A nanobody against a DUF3887 domain-containing protein

A phenylalanine on a strand of the target lay amid acidic residues, at a site that also took in a loop bearing a tyrosine and consecutive prolines. The target was a DUF3887 domain-containing protein from Eubacteriales, possibly a single domain of it, and the binder was a nanobody. All structures, and the effect of every mutation, came from computation rather than measurement.

Target sequence: MNVPINSKEFTDFISDNNLFQLTQEKLTTCLKNWWTHDKAAFLEDMNADLETVLKKYNFENDGVSFSKSYSYDPPMDYISVWIHIFDEENNYICEYTAFYDLELQIFDDKIK

Starting nanobody: EVQLVESGGGLVQAGGSLRLSCVASGITDFDSNRAWYRQPPGNERDWVATIYNDYTKYADSVKGRFTVSRDNAKNTLYLQMNSLEPEDTATYYCWDRENGIWGQGTLVTVSS

Backbone model:
Amino acid sequence: MNVPINSKEFTDFISDNNLFQLTQEKLTTCLKNWWTHDKAAFLEDMNADLETVLKKYNFENDGVSFSKSYSYDPPMDYISVWIHIFDEENNYICEYTAFYDLELQIFDDKIK
Amino acid sequence: EVQLVESGGGLVQAGGSLRLSCVASGITDFDSNRAWYRQPPGNERDWVATIYNDYTKYADSVKGRFTVSRDNAKNTLYLQMNSLEPEDTATYYCWDRENGIWGQGTLVTVSS
């Protein structure tokens, strides 16, 4: 049985396309929009204001996945990239995930 | 500058049909991720359907009954709702992911 993935090609794809850097930029935009639209929820969930989160929290690149979703019609191939967010004391806060199509256009994201 | 305006809501008997429209103004991104959400009276806003490029996705509760589509020439998103049930009663909102904006909503009331 051969899984349809080559580890070196996968690693090279991630670095060659700067997927984590791109996703860090998307995360920054997401946090700014969240603060603008729902400051109270942001404060409750992040335990700090936007400035503190952006300047003092640690954003750690965690993973990349190639996936096929059968919940779309037609089924959609996509790339997930996720980043873990830790406070100044290295306590885990949440995870940001960005979802890209195969042309690297973001089509969704989430924080949980 | 960018606005979404929903229309087409109203009172309809169970088993009936309605077609909702969402006209976007001030944007030219016709392929962005757009979605319909609904908020039943006294409840939270629930995701209904998504369209991104030619990909569509539906909440389980509406699969087979609702169809999302768009007309790029008119910059309009549609939601065709068939076989309506009283539990479909809600204010329906159009959402544009790229700009992070919502419409004002259109009320759908399904009577038994």

Numbering runs sequentially along each chain, without an antibody scheme. In the starting model, the binder's CDR2 made most of the contacts. Its Tyr52 rested on the target's Met76, Asp101 and Phe107 and hydrogen-bonded to Asp101, while its Tyr55, Thr56 and Lys57 lined the target stretch from Ser71 to Met76. Asn33 in CDR1 hydrogen-bonded to the backbone of the target's Phe107, and Arg97 in CDR3 formed a salt bridge with the target's Asp109. This design was the first baseline, and each step mutated the best design so far.

The first step, N53R with K57L, was a predicted gain for binding. The binder's Asn53 had only grazed the target's Asp101, whereas the long, positive arginine formed salt bridges with Asp101 and Glu103. Leu57 lay against the target's Ser71 and Tyr72, as the lysine had. The new charge pairing was the likelier cause, though the mutations were not separated. Both entered the baseline.

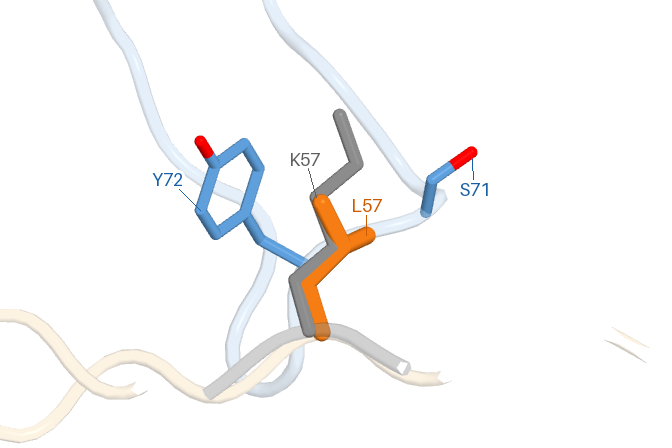
K57L beside the target's Ser71 and Tyr72, with the old side chain gray, the new one orange and target residues blue. Only one of the repeated predictions is pictured each time, with dashes for its possible hydrogen bonds; some don't hold up in repeat predictions, and the text doesn't count them.

Upon R53H and Y55M, the complex was predicted to form far less readily. Histidine, shorter and mostly uncharged, gave up the salt bridges and only brushed the target's Asp101. Met55 kept the target's Pro74 and Met76 but lost Tyr72, which the aromatic ring had reached. Either loss could have mattered, and the baseline stood.

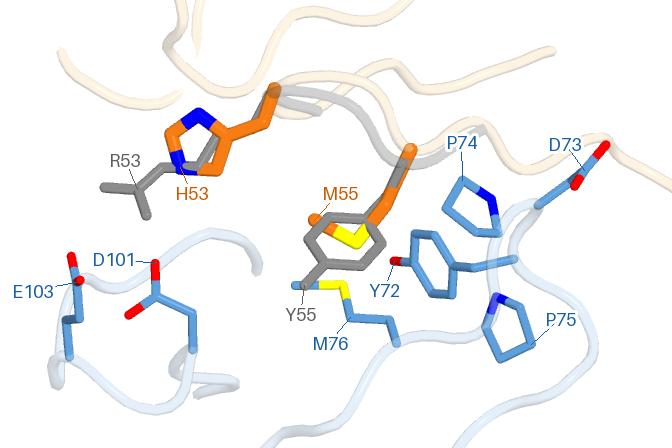
Y55M and R53H with the target's Tyr72 to Met76, Asp101 and Glu103.

The Y52F and R97K variant was expected to bind much worse. Phe52 still packed into the same patch but had no hydroxyl to offer the target's Asp101. Lys97 kept the salt bridges that arginine made in the baseline with the target's Asp108 and Asp109, yet lost contact with Phe107. A new hydrogen bond from the binder's Arg53 to the target's Gln105 evidently did not compensate.

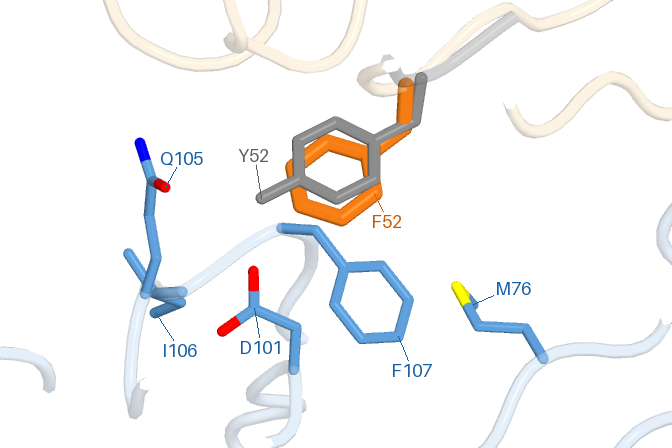
Y52F among the target's Met76, Asp101 and Phe107.

With Y52N and T56L in the binder, predicted affinity fell sharply. The model could not place this variant reliably, so no new contacts could be read. Asparagine lacked the ring with which Tyr52 had covered the target's Met76 and Phe107, and leucine lacked the hydroxyl of Thr56, a residue that had hydrogen-bonded to the backbone of the target's Asp73.

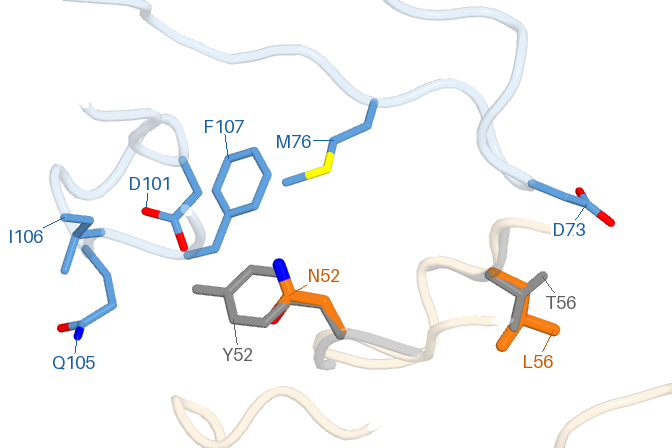
Y52N and T56L laid onto the baseline pose, near the target's Asp73, Met76, Asp101 and Phe107.

The N33G and R53L variant, modelled with the target, seemed a weaker binder. Glycine had no side chain to reach the backbone of the target's Phe107, and leucine could not pair with the acidic Asp101 and Glu103. The binder's Arg97 picked up contact with the target's Ile106, but the polar losses apparently weighed more.

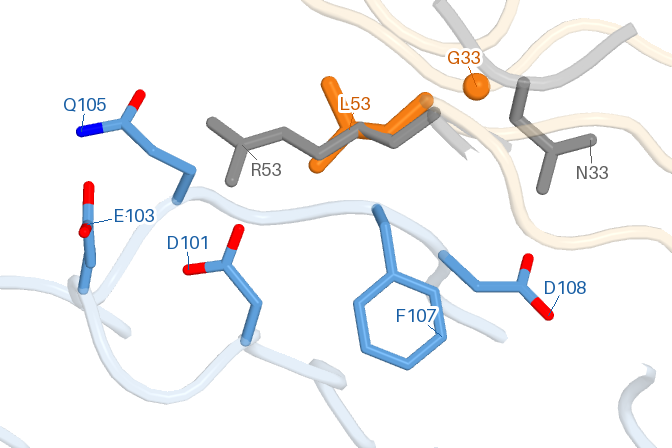
R53L and N33G near the target's Asp101, Glu103 and Phe107.

N33T with D54E was a gain for predicted binding. Threonine preserved the hydrogen bond to the backbone of the target's Phe107, so the contacts showed no advantage there. The binder's Asp54 had only skimmed the target's Asp73 and Pro74, while glutamate, a methylene longer, settled against Pro74. That packing may have helped, although neither mutation was tested alone. Both were carried forward into a new baseline.

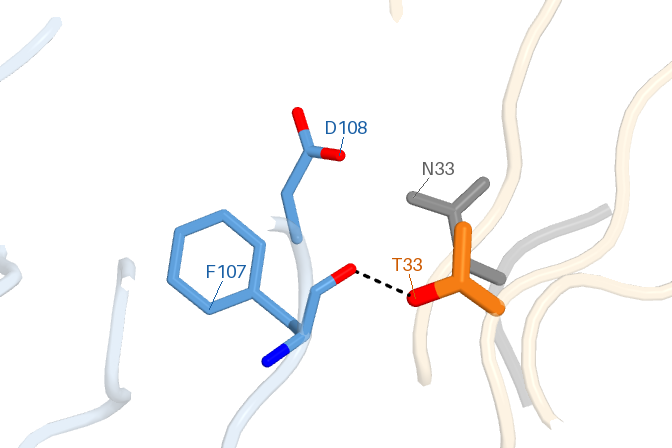
N33T beside the target's Phe107 and Asp108.

Upon T33S and L57K, the modelled complex formed less readily. Serine retained a hydroxyl but lost the hydrogen bond to the target's Phe107, perhaps because threonine's methyl group had helped orient it. The restored Lys57 touched the target's Ser71 and Tyr72 just as leucine did, so the visible loss was at position 33.

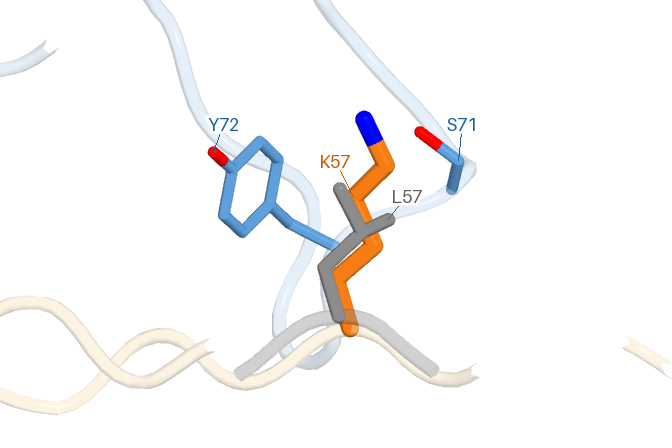
L57K against the target's Ser71 and Tyr72.

The Y52F and E54L variant was predicted to bind far worse, and no dependable pose emerged. It removed the hydroxyl that had bonded to the target's Asp101 and put a hydrophobic side chain where glutamate had met Pro74. This was another large drop involving Phe52, now with a different partner, which cast suspicion on the missing hydroxyl.

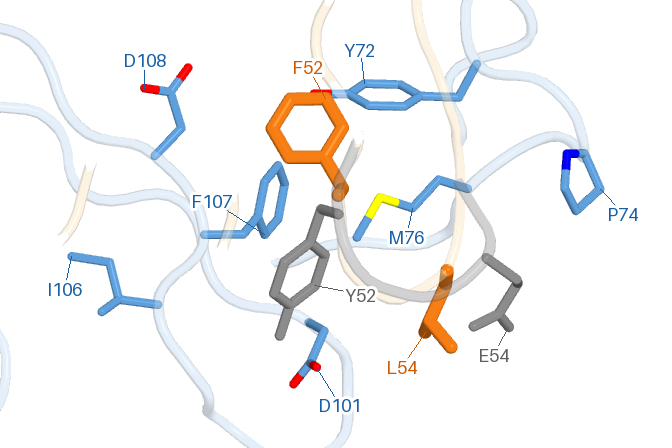
Y52F and E54L laid onto the baseline pose, near the target's Pro74, Met76, Asp101 and Phe107.

When Y52K and R53S went in, computed affinity dropped steeply, and the binding geometry became uncertain. Lysine might in principle have paired with the target's Asp101, but it had no flat ring for Met76 and Phe107, and serine could not replace arginine's salt bridges. Shifting the positive charge one position along was apparently no substitute.

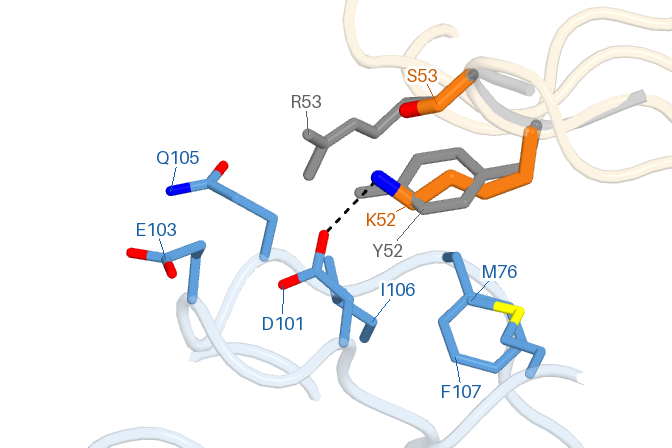
Y52K and R53S near the target's Met76, Asp101, Glu103 and Phe107.

Modelled in complex, the T56D and L57F variant appeared a much weaker binder. Asp56 kept the main-chain hydrogen bond with the target's Asp73, but lost threonine's additional bond to that backbone and brought a negative charge close to Asp73's own. Phe57 contacted the target's Ser71 and Tyr72 as before. Repulsion and the lost bond offered the simplest explanation.

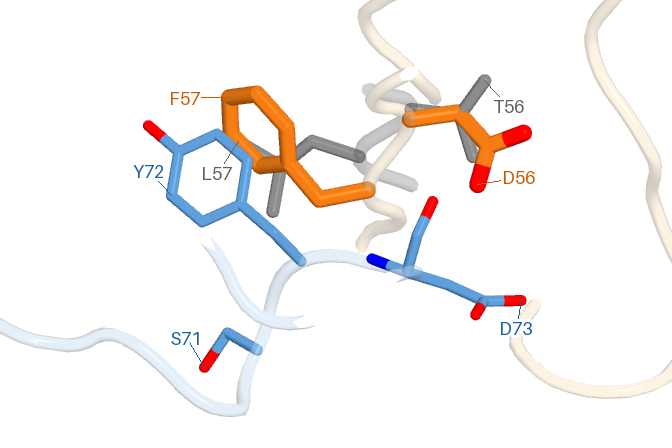
T56D and L57F along the target's Ser71, Tyr72 and Asp73.

T33L with E54H was a predicted loss for binding. Leucine leaned on the target's Phe107 but could not hydrogen-bond to its backbone, while histidine took over glutamate's contact with Pro74. This suggested that hydrophobic contact at position 33 was a poor exchange for the polar bond, though histidine may have contributed.

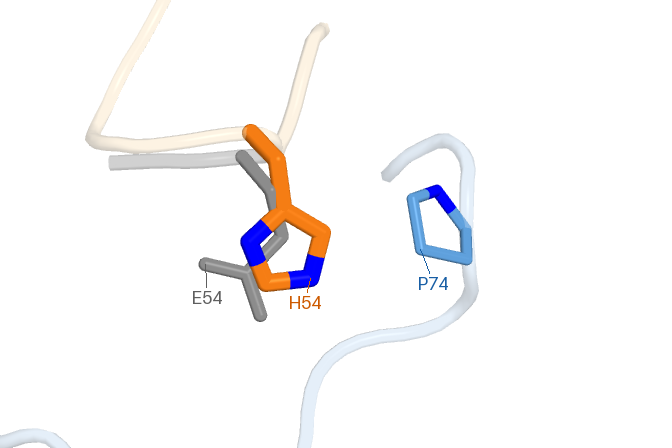
E54H against the target's Pro74.

Upon T33N and Y55R, the complex was computed to form much less readily. Asn33 kept the bond to the backbone of the target's Phe107. Arg55 retained tyrosine's contacts with the target's Tyr72, Pro74 and Met76, and added a hydrogen bond to the Pro75 backbone. Elsewhere, the binder's Arg97 gained the target's Ile106, and its Tyr52 stopped packing on Asp101. These modest changes did not explain so large a drop.

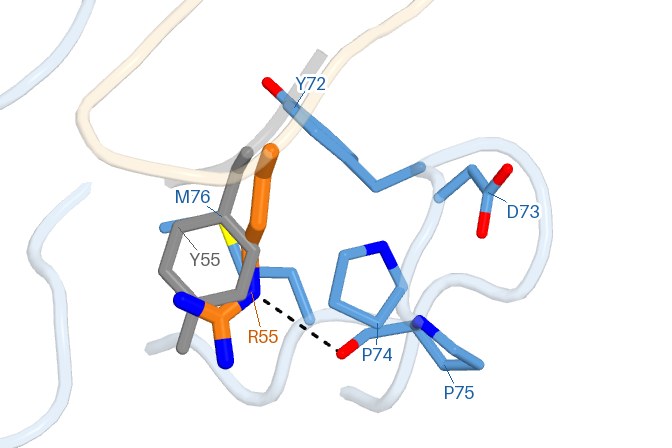
Y55R with the target's Tyr72 to Met76.

The R53G and Y55N variant was expected to bind far worse, and its pose shifted. Gly53 lost the salt bridges, and the small Asn55 left the target's Tyr72, Pro74 and Met76, only grazing Asp101. The binder's Glu54 came off Pro74, and its Thr56 lost the main-chain bond with Asp73. Its Thr33 moved its hydrogen bond from the target's Phe107 to Ile106 while packing on Phe107, and its Trp47 met the target's Tyr72. The replaced side chains had probably helped hold CDR2 in register.

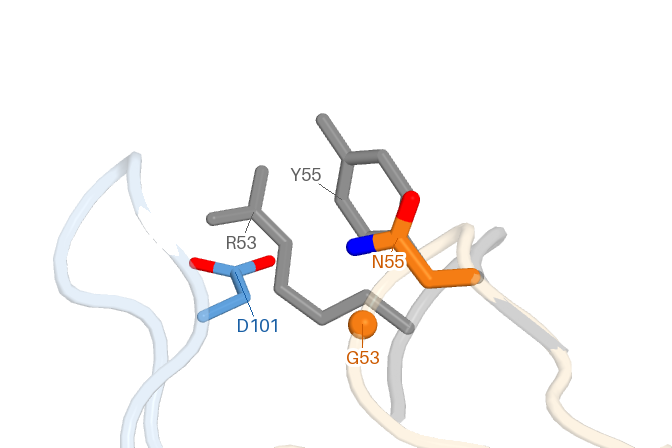
Y55N and R53G near the target's Asp101, with the baseline binder laid onto the new pose.

With E54N and L57E, predicted affinity fell. Asn54, like the original aspartate, made only glancing contact with the target's Asp73 and Pro74. Glu57 kept its packing on the target's Ser71 and Tyr72 and added hydrogen bonds to them, while the binder's Tyr52 lost the target's Met76. The added bonds may not have repaid the lost packing, or the cost of another negative charge near an acidic site.

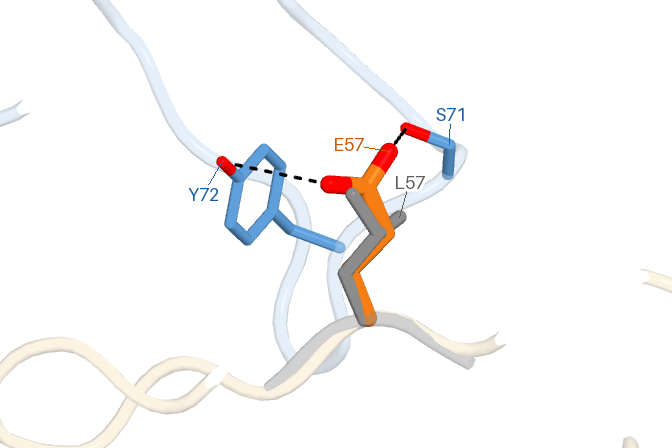
L57E beside the target's Ser71 and Tyr72.

The modelled E54D and Y55R variant was seemingly a weaker binder. The shorter Asp54 drew back from the target's Pro74. Arg55 again covered the target's Tyr72, Pro74 and Met76 and bonded to the Pro75 backbone, and the binder's Arg97 again reached Ile106. The drop was smaller than when Y55R accompanied T33N, hinting that Thr33 mattered more than Glu54.

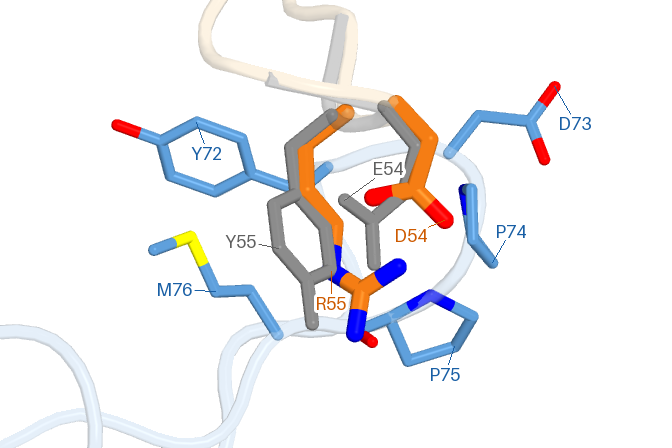
Y55R and E54D with the target's Tyr72 to Met76.

Y52F with Y55L was a large predicted loss for binding and gave no trustworthy pose. Both replacements were hydrophobic, but one removed the hydroxyl directed at the target's Asp101 and the other the ring spanning Tyr72, Pro74 and Met76. Hydrophobicity alone seemed insufficient for this pair of positions.

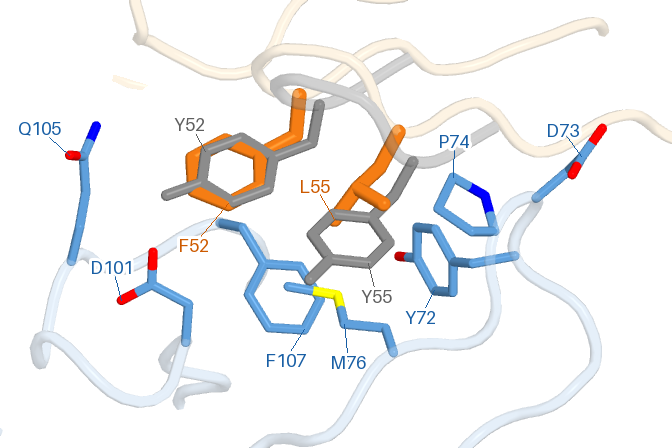
Y52F and Y55L near the target's Tyr72, Pro74, Met76, Asp101 and Phe107.

Upon Y52M and N99Q, the complex was predicted to form far less readily, and the binder's placement was unresolved. Methionine offered neither a ring for the target's Phe107 nor a hydroxyl for Asp101. Asn99, in CDR3, had scarcely reached the target's helical His37, making the loss of Tyr52 the more plausible cause.

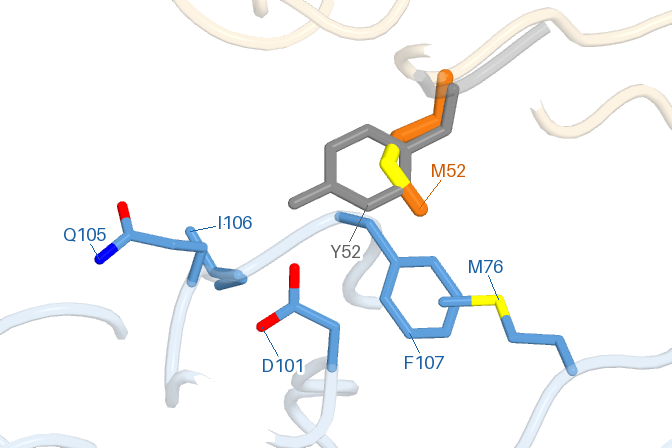
Y52M among the target's Met76, Asp101 and Phe107.

The Y52K and Y55V variant was computed to bind much worse, again without a reliable pose. A flexible, charged chain replaced the ring on the target's Met76 and Phe107, and a short, branched one replaced the ring on Tyr72, Pro74 and Met76. Removing both presumably took away much of the interface's packing.

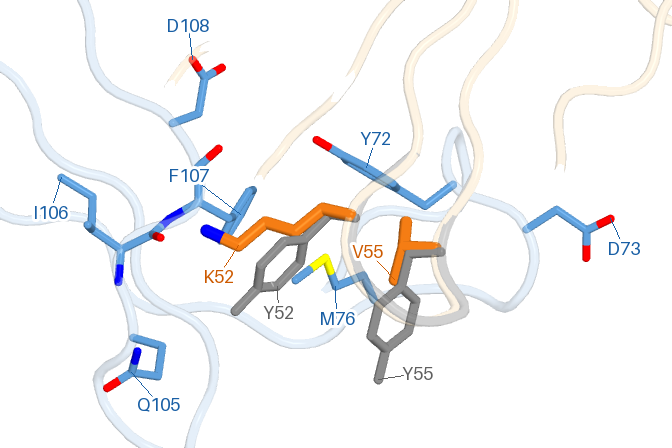
Y52K and Y55V laid onto the baseline pose, near the target's Tyr72, Met76 and Phe107.

The best design was therefore the baseline from the sixth step, carrying N33T, N53R, D54E and K57L. It was predicted to bind far better than the start, although its modelled interface was only moderately confident.

Final nanobody: EVQLVESGGGLVQAGGSLRLSCVASGITDFDSTRAWYRQPPGNERDWVATIYREYTLYADSVKGRFTVSRDNAKNTLYLQMNSLEPEDTATYYCWDRENGIWGQGTLVTVSS

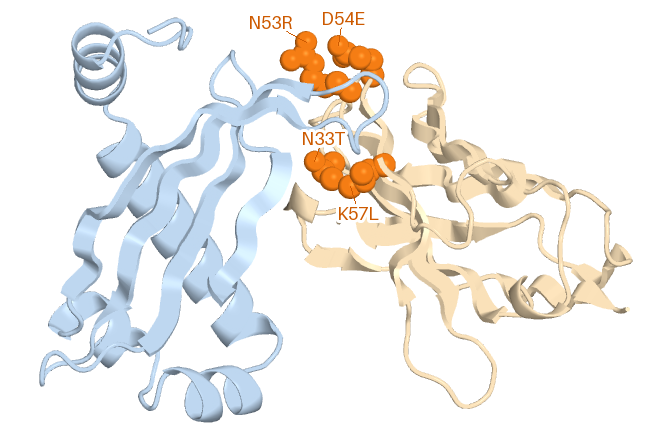
The final complex, with the target pale blue, the binder pale orange and side chains that differ from the start as orange spheres.

Because mutations came in pairs, preferences at single positions remained inferences. The predictions favored a binder centred on CDR2, above all Tyr52, with its ring on the target's Met76 and Phe107 and its hydroxyl on Asp101; every variant replacing it fared far worse. Next to it they favored Arg53 for the target's Asp101 and Glu103, and Tyr55 across Tyr72, Pro74 and Met76. Along that target loop, they preferred the binder's Glu54, long enough to reach Pro74, its neutral Thr56 bonded to the Asp73 backbone, and its Leu57 against Ser71 and Tyr72. Outside CDR2, the favored design had Thr33 bonded to the backbone of the target's Phe107, and Arg97 lying on Phe107 and Asp108 and paired with Asp109. The changes to avoid, on these predictions, were replacing the tyrosines at 52 and 55, removing the positive charge at 53, giving up the hydrogen bond at 33, and placing an acid at 56 beside the target's Asp73.